# Fitting an antibody to an archaeal DUF473 protein

How can a binder cover greasy side chains while satisfying the charges and backbone groups beside them? That is the problem posed by this site, built mostly of strands, on a DUF473 domain-containing protein from Methanococcaceae. All structures and binding effects here are computed, and none is measured.

Target: MKVVVLTGIAPEGISKLVNNHLYTFNLKNFTNIIAITSSLDIGDFVFLTEMPKEDTIPGTEGVIAQIKSLKIVTQKEKLPYNEETEYVIAKIQLEVVGYGACVEIMDSKELLPITATVKINSIYN

Starting antibody Fv: VH: QVQLQQWGAGLLKPSETLSLTCAVYGGSLSDVLLSWIRQPPGKGLEWIGEIASAGVTNYNPSLKSRVTISVDTSKNQFSLKLSSVTAADTAVYYCARGVFYEFVSAIDNWGQGTLVTVSS VL: DVVMTQSPLSLPVTPGEPASISCRSSQSFPENSPLIPIDWYLQKPGQSPQLLIYLASKRFSGVPDRFSGSGSGTDFTLKISRVEAEDVGVYYCMQNLIGLSTFGQGTKVEIK

In silico complex, binder last:
């Protein structure tokens, strides 16, 4: 199945997803934000890896999950000298499906989201 | 219509290496899994392993130490090598192509089969 | 490492009658999962195998509607509502998820 790959996911977050079968990630990575805002909806499947985009290759292992809820929020951070910055957080609730690997990578090059053909090797109970 | 055609030597001596090649006609090697399955005479099917066009492989653990599956995308072909054969490796060998349904593949095309006999 | 066990191993049938083949997995595939990785293949005499059913219950293109698959957990069934003479051969169930792909032993269907 061809799915969007969420790259650079913290191993601790992946462990919580696997152990609890359901977990909400707060993602700030630009590639993942673009994937979520342009390509993903509730009920879609994603593939999660701790590997950064540039290291995500055929054979990369990861977690297959289904989107249960999805929310984009803007957060403000105050800086010194009355400056402010805004950044985007994607809150994505995922339910684990299984463990698998990328068998083919469909890189969209510099436009950032990776799509891969993923094969499941085991299910999480 | 996708068709698979296979060839290779059908008679081997013990300790030799089995080598078979399969060509895929009428279809891409993208988004498929290419596999080898064998069937000893009068017995059931045994999955040997699979390869994707990008070179990702999975092998039957009982055969893994002796199996190499390779793909040549420029020729639309993939191959099986099974080293150190014995009489137990006598079987009809099939190449196969699987298409994805969700996160698994189902084999929608099989080669014609090649009987490989390992003699004494 | 999943073992697939078929029963019966031999199934004599009369044309026009129903037939049922069982396949049991050594591991469970949850019934509420959208993915149940069980396929059924038919190998007619002297031929290569052909796909009948994928994902436990979905008929492959061109397969007659007299073939149906069902099951979840550890128990899976292939049914032929009315057997025809062309349905003779060996039927295999297969799983392609846990422990890589494995086939059942086969069920030989033959005319009485």
């Amino acid at each position: 199945m061809k799915v969007v790959v969420l790259t650079g996911i913290a191993p601790e977050g992946i462990s919580k997803l696997v152990n609890n079968h359901l977990y909400t990630f707060n993602l700030k990575n630009f590639t993942n934000i673009i994937a979520i805002t342009s390509s993903l909806d509730i009920g879609d499947f994603v593939f999660l890896t701790e590997m950064p985009k540039e290291d995500t290759i055929p054979g990369t292992e990861g977690v297959i999950a289904q989107i249960k809820s999805l929310k984009i929020v803007t957060q403000k951070e105050k800086l010194p000298y009355n400056e402010e910055t805004e950044y985007v957080i994607a809150k994505i609730q995922l339910e684990v499906v299984g463990y698998g690997a990328c068998v083919e990578i469909m890189d969209s090059k510099e436009l950032l989201p990776i799509t891969a053909t993923v094969k499941i090797n085991s299910i999480y109970n | 219509q996708v068709q698979l055609q296979q060839w290779g030597a059908g008679l081997l001596k013990p300790s030799e290496t089995l080598s078979l090649t399969c060509a895929v006609y009428g279809g891409s090697l993208s988004d498929v899994l290419l596999s080898w399955i064998r069937q000893p005479p009068g017995k059931g099917l045994e999955w040997i392993g699979e390869i994707a066009s990008a070179g990702v492989t999975n092998y039957n653990p009982s055969l893994k130490s002796r199996v190499t599956i390779s793909v040549d995308t420029s020729k639309n072909q993939f191959s099986l090598k099974l080293s150190s054969v014995t009489a137990a490796d006598t079987a009809v060998y099939y190449c196969a192509r699987g298409v994805f349904y969700e996160f698994v593949s189902a084999i929608d095309n099989w080669g014609q089969g090649t009987l490989v006999t390992v003699s004494s | 490492d999943v073992v697939m066990t078929q029963s019966p191993l031999s199934l004599p049938v009369t044309p026009g009658e129903p037939a049922s083949i069982s396949c049991r997995s050594s591991q469970s595939f949850p019934e509420n999962s959208p993915l149940i990785p069980i396929d059924w293949y038919l190998q007619k005499p002297g031929q290569s195998p052909q796909l009948l059913i994928y994902l436990a219950s979905k008929r492959f293109s061109g397969v007659p509607d007299r073939f149906s698959g069902s099951g979840s957990g550890t128990d899976f069934t292939l049914k032929i509502s009315r057997v025809e003479a062309e349905d003779v051969g060996v039927y295999y169930c297969m799983q392609n998820l846990i422990g890589l792909s494995t086939f059942g032993q086969g069920t030989k269907v033959e005319i009485k």

Binder residues are marked HC (heavy chain) or LC (light chain) and numbered sequentially along each chain. Unmarked residues are the target's. Each round edits the reference, the best design so far.

## Round 1: HC Glu102 to Arg

HC Glu102, in CDR-H3, forms a backbone hydrogen bond with Met1. What happens when Arg reverses its charge?

Result: Predicted binding is essentially unchanged, and the reference stays. The Arg rests against Phe45, but the backbone bond is lost. Charge seems to matter little here.

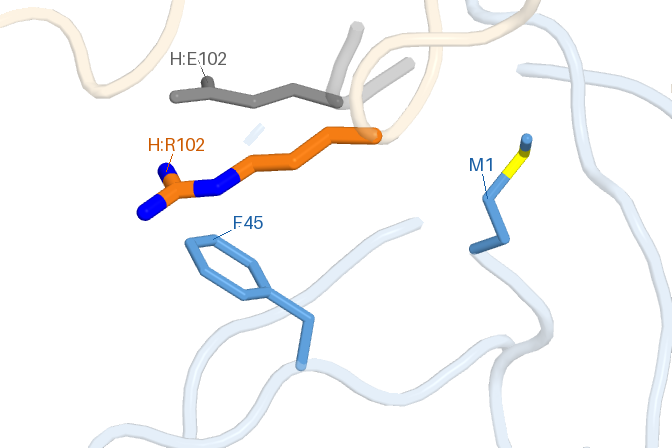
HC Glu102 to Arg near Met1 and Phe45, with the old side chain gray, the new one orange and target residues blue. These views use one predicted model apiece and draw its polar contacts as dashes; some don't hold up in repeat predictions, and the text doesn't count them.

## Round 2: HC Ala54 to Glu, HC Val56 to Gly

Both CDR-H2 residues touch Pro58, and HC Val56 also meets Val103. How do an acid and a glycine fare there?

Result: The pair is strongly disfavored by the calculation and dropped. No reliable pose emerges. Lost nonpolar contact or repulsion from nearby Glu104 could be responsible.

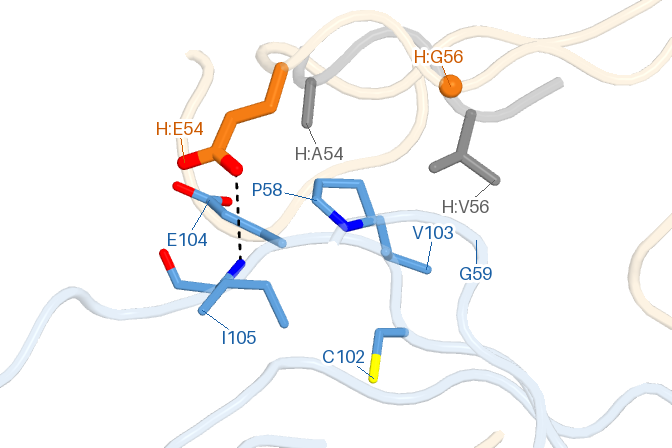
HC Ala54 to Glu and HC Val56 to Gly near Pro58, Val103 and Glu104.

## Round 3: HC Phe103 to Arg, LC Pro30 to His

HC Phe103, in CDR-H3, lies among Met1, Val3, Phe45, Ile64, Val118 and Ile120, with a backbone hydrogen bond to Ile120. LC Pro30, in CDR-L1, makes no steady contact. What follows from Arg and His?

Result: Predicted binding is greatly reduced, with no dependable pose, so the reference stands. Burying a charge in that hydrophobic patch is the likely cost, though the His may contribute.

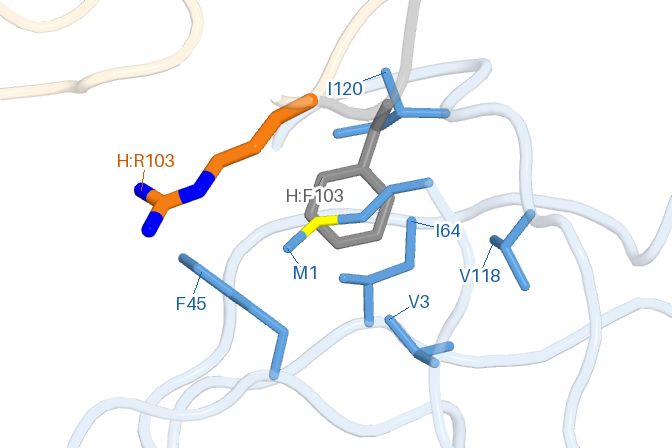
HC Phe103 to Arg, laid onto the earlier pose, among Val3, Phe45, Ile64 and Ile120.

## Round 4: HC Ser30 to Leu, HC Ser53 to Phe

HC Ser30, in CDR-H1, hydrogen-bonds to Glu104, which HC Ser53, in CDR-H2, only grazes. What do larger, nonpolar side chains do?

Result: They are predicted to weaken binding sharply and are discarded. Both merely brush Glu104, and the hydrogen bond disappears. Greasy bulk may suit this acid poorly, but the contacts hardly explain so large a drop.

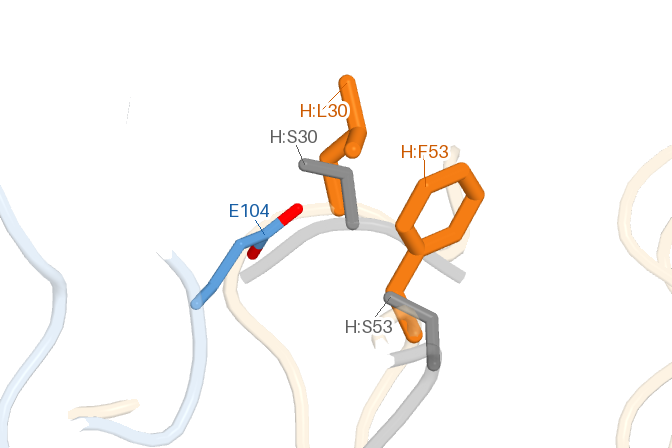
HC Ser30 to Leu and HC Ser53 to Phe beside Glu104.

## Round 5: HC Glu102 to Val

How does uncharged Val compare with the Glu whose backbone bonds to Met1?

Result: The edit is predicted to be neutral and is not kept. Like Arg, Val touches Phe45 and gives up the backbone bond. The position appears tolerant.

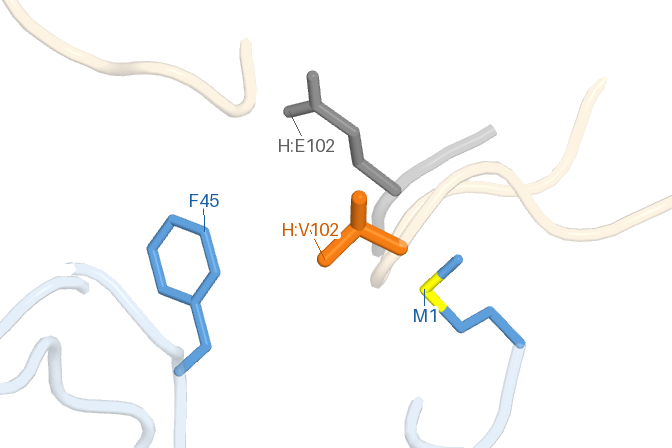
HC Glu102 to Val near Met1 and Phe45.

## Round 6: HC Val56 to Tyr, LC Leu97 to Phe

HC Val56 touches Pro58 and Val103, while LC Leu97, in CDR-L3, touches Ile120 and Ile123. What if both become aromatic?

Result: The pair is favored by the calculation and becomes the reference. The Tyr leaves Pro58 to lie against Val103 and Lys119, and the Phe adds Ser122 to the old contacts. Broader coverage may outweigh losses elsewhere, including HC Ser30's hydrogen bond, but neither edit can be credited alone.

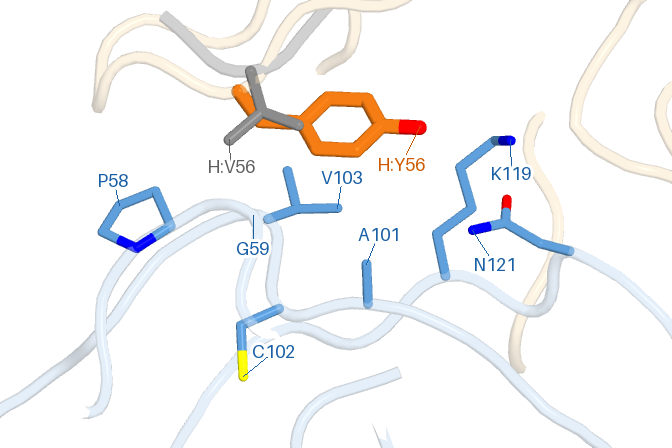
HC Val56 to Tyr near Pro58, Val103 and Lys119.

## Round 7: LC Ile98 to Leu

LC Ile98, in CDR-L3, touches Ser122 and shares a backbone hydrogen bond with Asn121. Does its isomer behave differently?

Result: Predicted binding is about the same, so the reference holds. The Leu trades those contacts for one with Tyr124, apparently an even exchange.

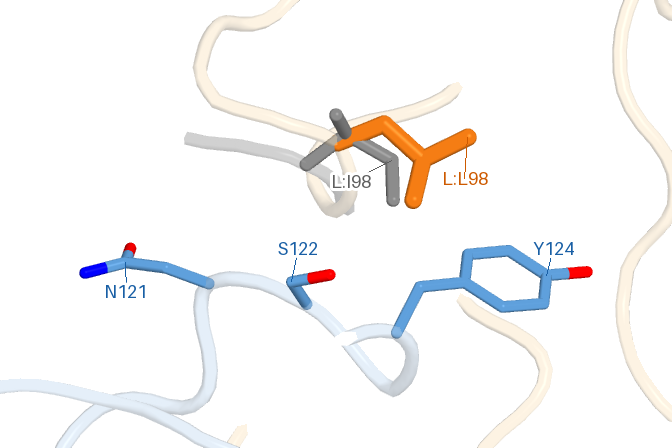
LC Ile98 to Leu near Asn121, Ser122 and Tyr124.

## Round 8: HC Ala52 to Gly, LC Gln27 to Arg

HC Ala52, in CDR-H2, now only skims Val103, as LC Gln27, in CDR-L1, does Tyr124. What comes of Gly and Arg?

Result: The calculation shows no clear preference, and neither edit is retained. Both contacts stay marginal, which probably explains the indifference.

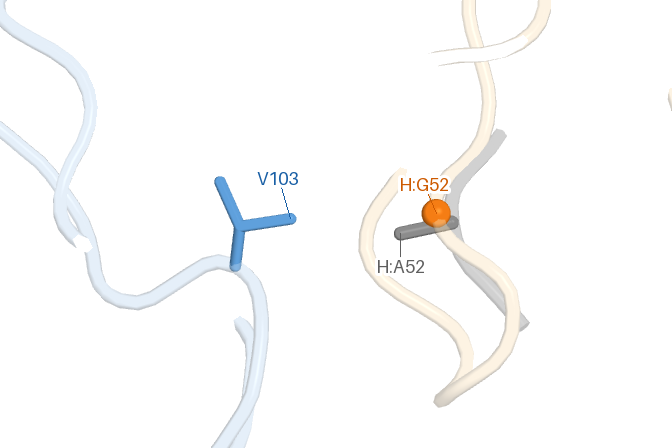
HC Ala52 to Gly beside Val103.

## Round 9: HC Phe103 to Ala, LC Phe97 to Leu

HC Phe103 occupies the hydrophobic patch, and LC Phe97 covers Ile120, Ser122 and Ile123. What is the effect of shrinking both?

Result: This is predicted to be highly deleterious, and the reference remains. The Ala keeps the backbone bond and touches Met1 and Ile120, but loses Val3, Phe45, Ile64 and Val118. The Leu still reaches both isoleucines, so the vacated patch is the likelier cause.

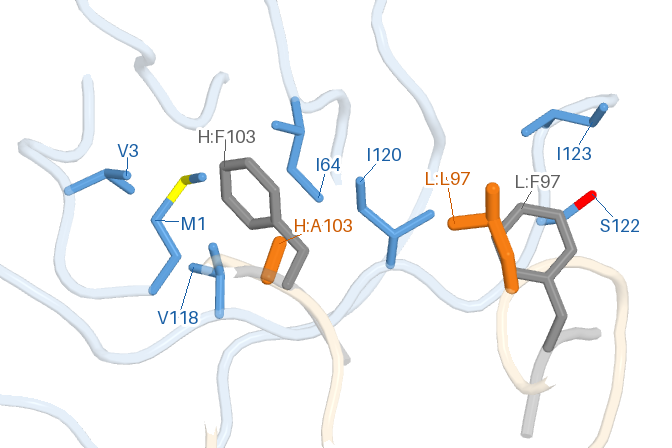
HC Phe103 to Ala and LC Phe97 to Leu near Val3, Ile64, Ile120 and Ile123.

## Round 10: HC Tyr56 to Val, HC Phe103 to Leu

HC Tyr56 lies against Val103 and Lys119, and HC Phe103 spans the hydrophobic patch. How do aliphatic replacements compare?

Result: Predicted binding is much reduced, and both are set aside. The Val exchanges Lys119 for Pro58. The Leu reaches Phe45, Ile64 and Ile120 but loses Met1, Val3, Val118 and the backbone bond. Poorer coverage at either position could contribute.

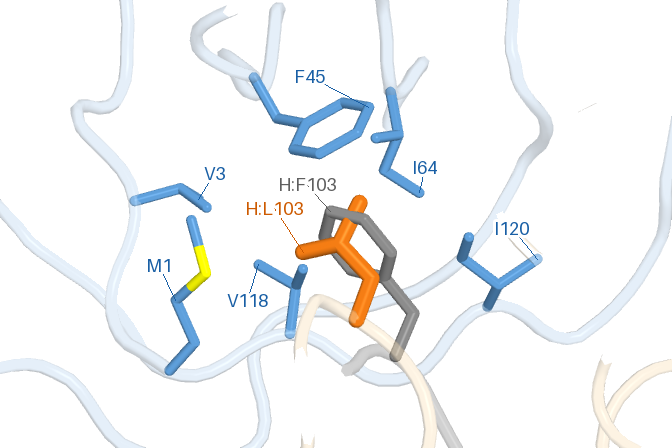
HC Phe103 to Leu among Val3, Phe45, Ile64, Val118 and Ile120.

## Round 11: LC Asn96 to Val, LC Ile98 to Leu

LC Asn96, in CDR-L3, has no steady contact, while LC Ile98 meets Asn121 and Ser122. What happens when Val accompanies the Leu tried earlier?

Result: Predicted binding is improved, making this the reference. The Val lightly touches Lys119, Ile120 and Asn121, and the Leu keeps the backbone bond to Asn121. Elsewhere, HC Leu33 gains Val103, and LC Pro37 gains Ile123 as LC Phe97 loses it. Since the Leu alone was neutral, the Val or the combination seems responsible, perhaps by reshaping the loop.

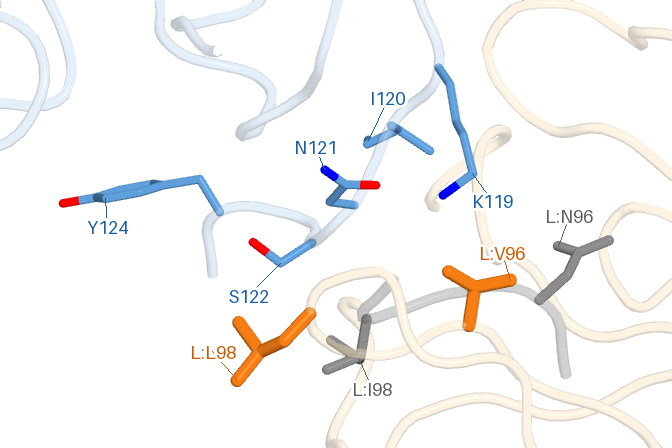
LC Asn96 to Val and LC Ile98 to Leu near Lys119, Ile120, Asn121 and Ser122.

## Round 12: HC Glu50 to His, HC Gly55 to Pro

In CDR-H2, HC Glu50 forms a salt bridge with Lys119, and HC Gly55 grazes Pro58. How do His and Pro fare?

Result: The calculation strongly disfavors them and settles on no trustworthy pose, so the reference stays. His lacks the negative charge that pairs with Lys119, and Pro may distort the loop.

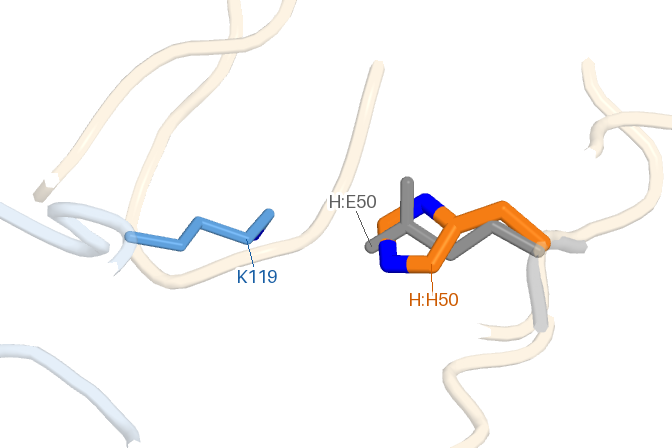
HC Glu50 to His, laid onto the earlier pose, beside Lys119.

## Round 13: LC Leu35 to Phe

LC Leu35, in CDR-L1, now makes only glancing contact with Val97 and Ile123. What does a ring change?

Result: The edit is predicted to strengthen binding and joins the reference. The Phe settles against Phe45 and Val97, probably covering nonpolar surface beyond the Leu's reach. LC Gln27 and LC Leu98 also gain hydrogen bonds to Ile123 and Ser122, respectively.

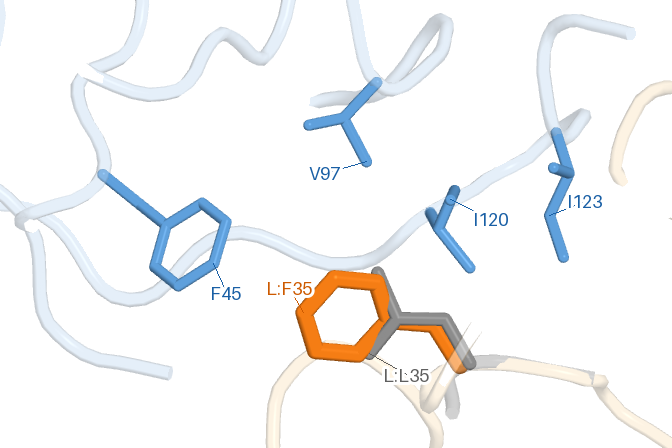
LC Leu35 to Phe near Phe45, Val97 and Ile123.

## Round 14: HC Leu33 to Trp, HC Ala54 to Ile

HC Leu33, in CDR-H1, contacts Val103 and Lys119, and HC Ala54 rests on Glu104. What if both grow?

Result: Predicted binding falls steeply, the pose becomes uncertain, and the edits are dropped. Crowding at either position is plausible.

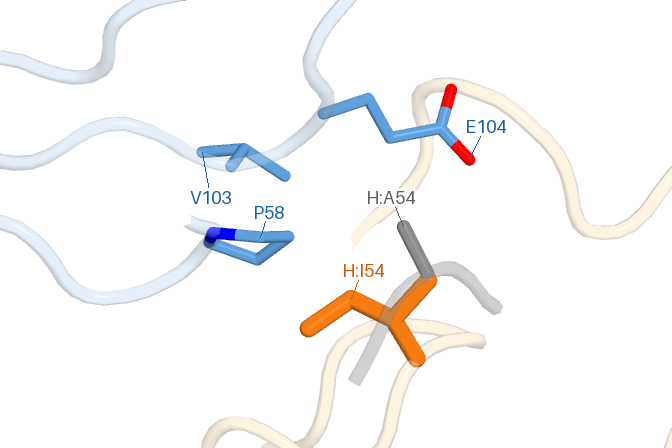
HC Ala54 to Ile near Pro58, Val103 and Glu104.

## Round 15: HC Phe103 to Val

HC Phe103 still spans the patch from Met1 to Ile120. What does Val do as the sole edit?

Result: It is predicted to be deleterious and is not adopted. The Val keeps Ile64, Val118, Ile120 and the backbone bond but loses Met1, Val3 and Phe45. Hydrophobicity without the ring's reach appears insufficient.

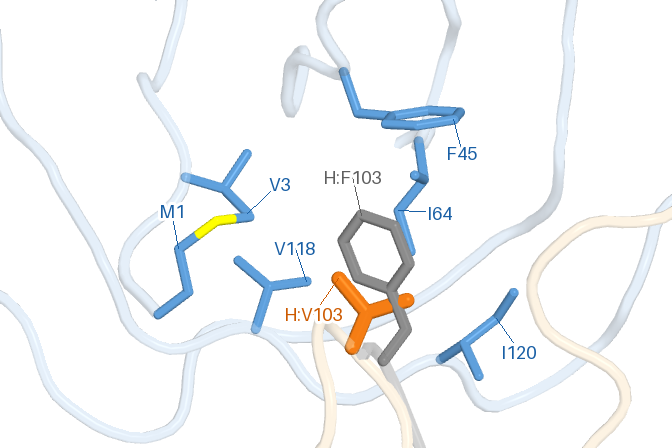
HC Phe103 to Val among Met1, Val3, Phe45, Ile64 and Ile120.

## What does this target want from a binder?

The best design, from round 13, carries HC Tyr56 and LC Phe35, Val96, Phe97 and Leu98. Its predicted binding is far better than the start's, and its interface is modelled with confidence.

Final design: VH: QVQLQQWGAGLLKPSETLSLTCAVYGGSLSDVLLSWIRQPPGKGLEWIGEIASAGYTNYNPSLKSRVTISVDTSKNQFSLKLSSVTAADTAVYYCARGVFYEFVSAIDNWGQGTLVTVSS VL: DVVMTQSPLSLPVTPGEPASISCRSSQSFPENSPFIPIDWYLQKPGQSPQLLIYLASKRFSGVPDRFSGSGSGTDFTLKISRVEAEDVGVYYCMQVFLGLSTFGQGTKVEIK

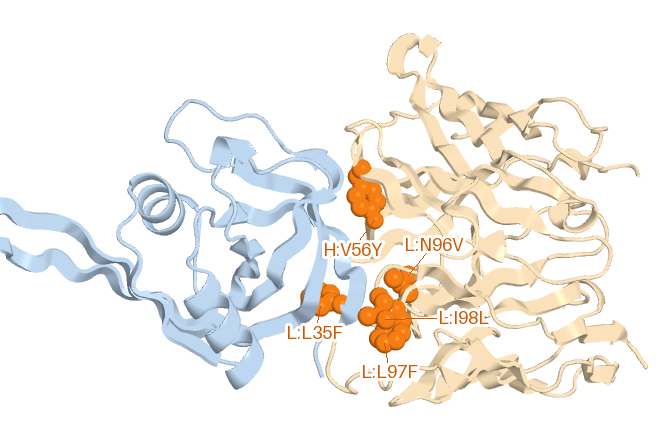
The final complex, with the target pale blue, the binder pale orange and side chains that differ from the start as orange spheres.

The predictions favor aromatic cover for the hydrophobic patch: HC Phe103 at its center and LC Phe35 against Phe45 and Val97. HC Leu33, HC Tyr56 and HC Phe100 cover Val103 and Lys119, while the acids HC Asp31 and HC Glu50 pair with Lys2 and Lys119. LC Leu98 and LC Gly99 bond to the backbone of Asn121. HC Tyr56 with LC Phe97, and LC Val96 with LC Leu98, are supported as pairs, and HC position 102 tolerates varied side chains.

The calculations argue against smaller or charged residues at HC position 103. Less certainly, because those edits came in pairs, they also discourage removing the acid facing Lys119 and adding bulk near Val103 and Glu104 at HC positions 30, 33, 53 and 54.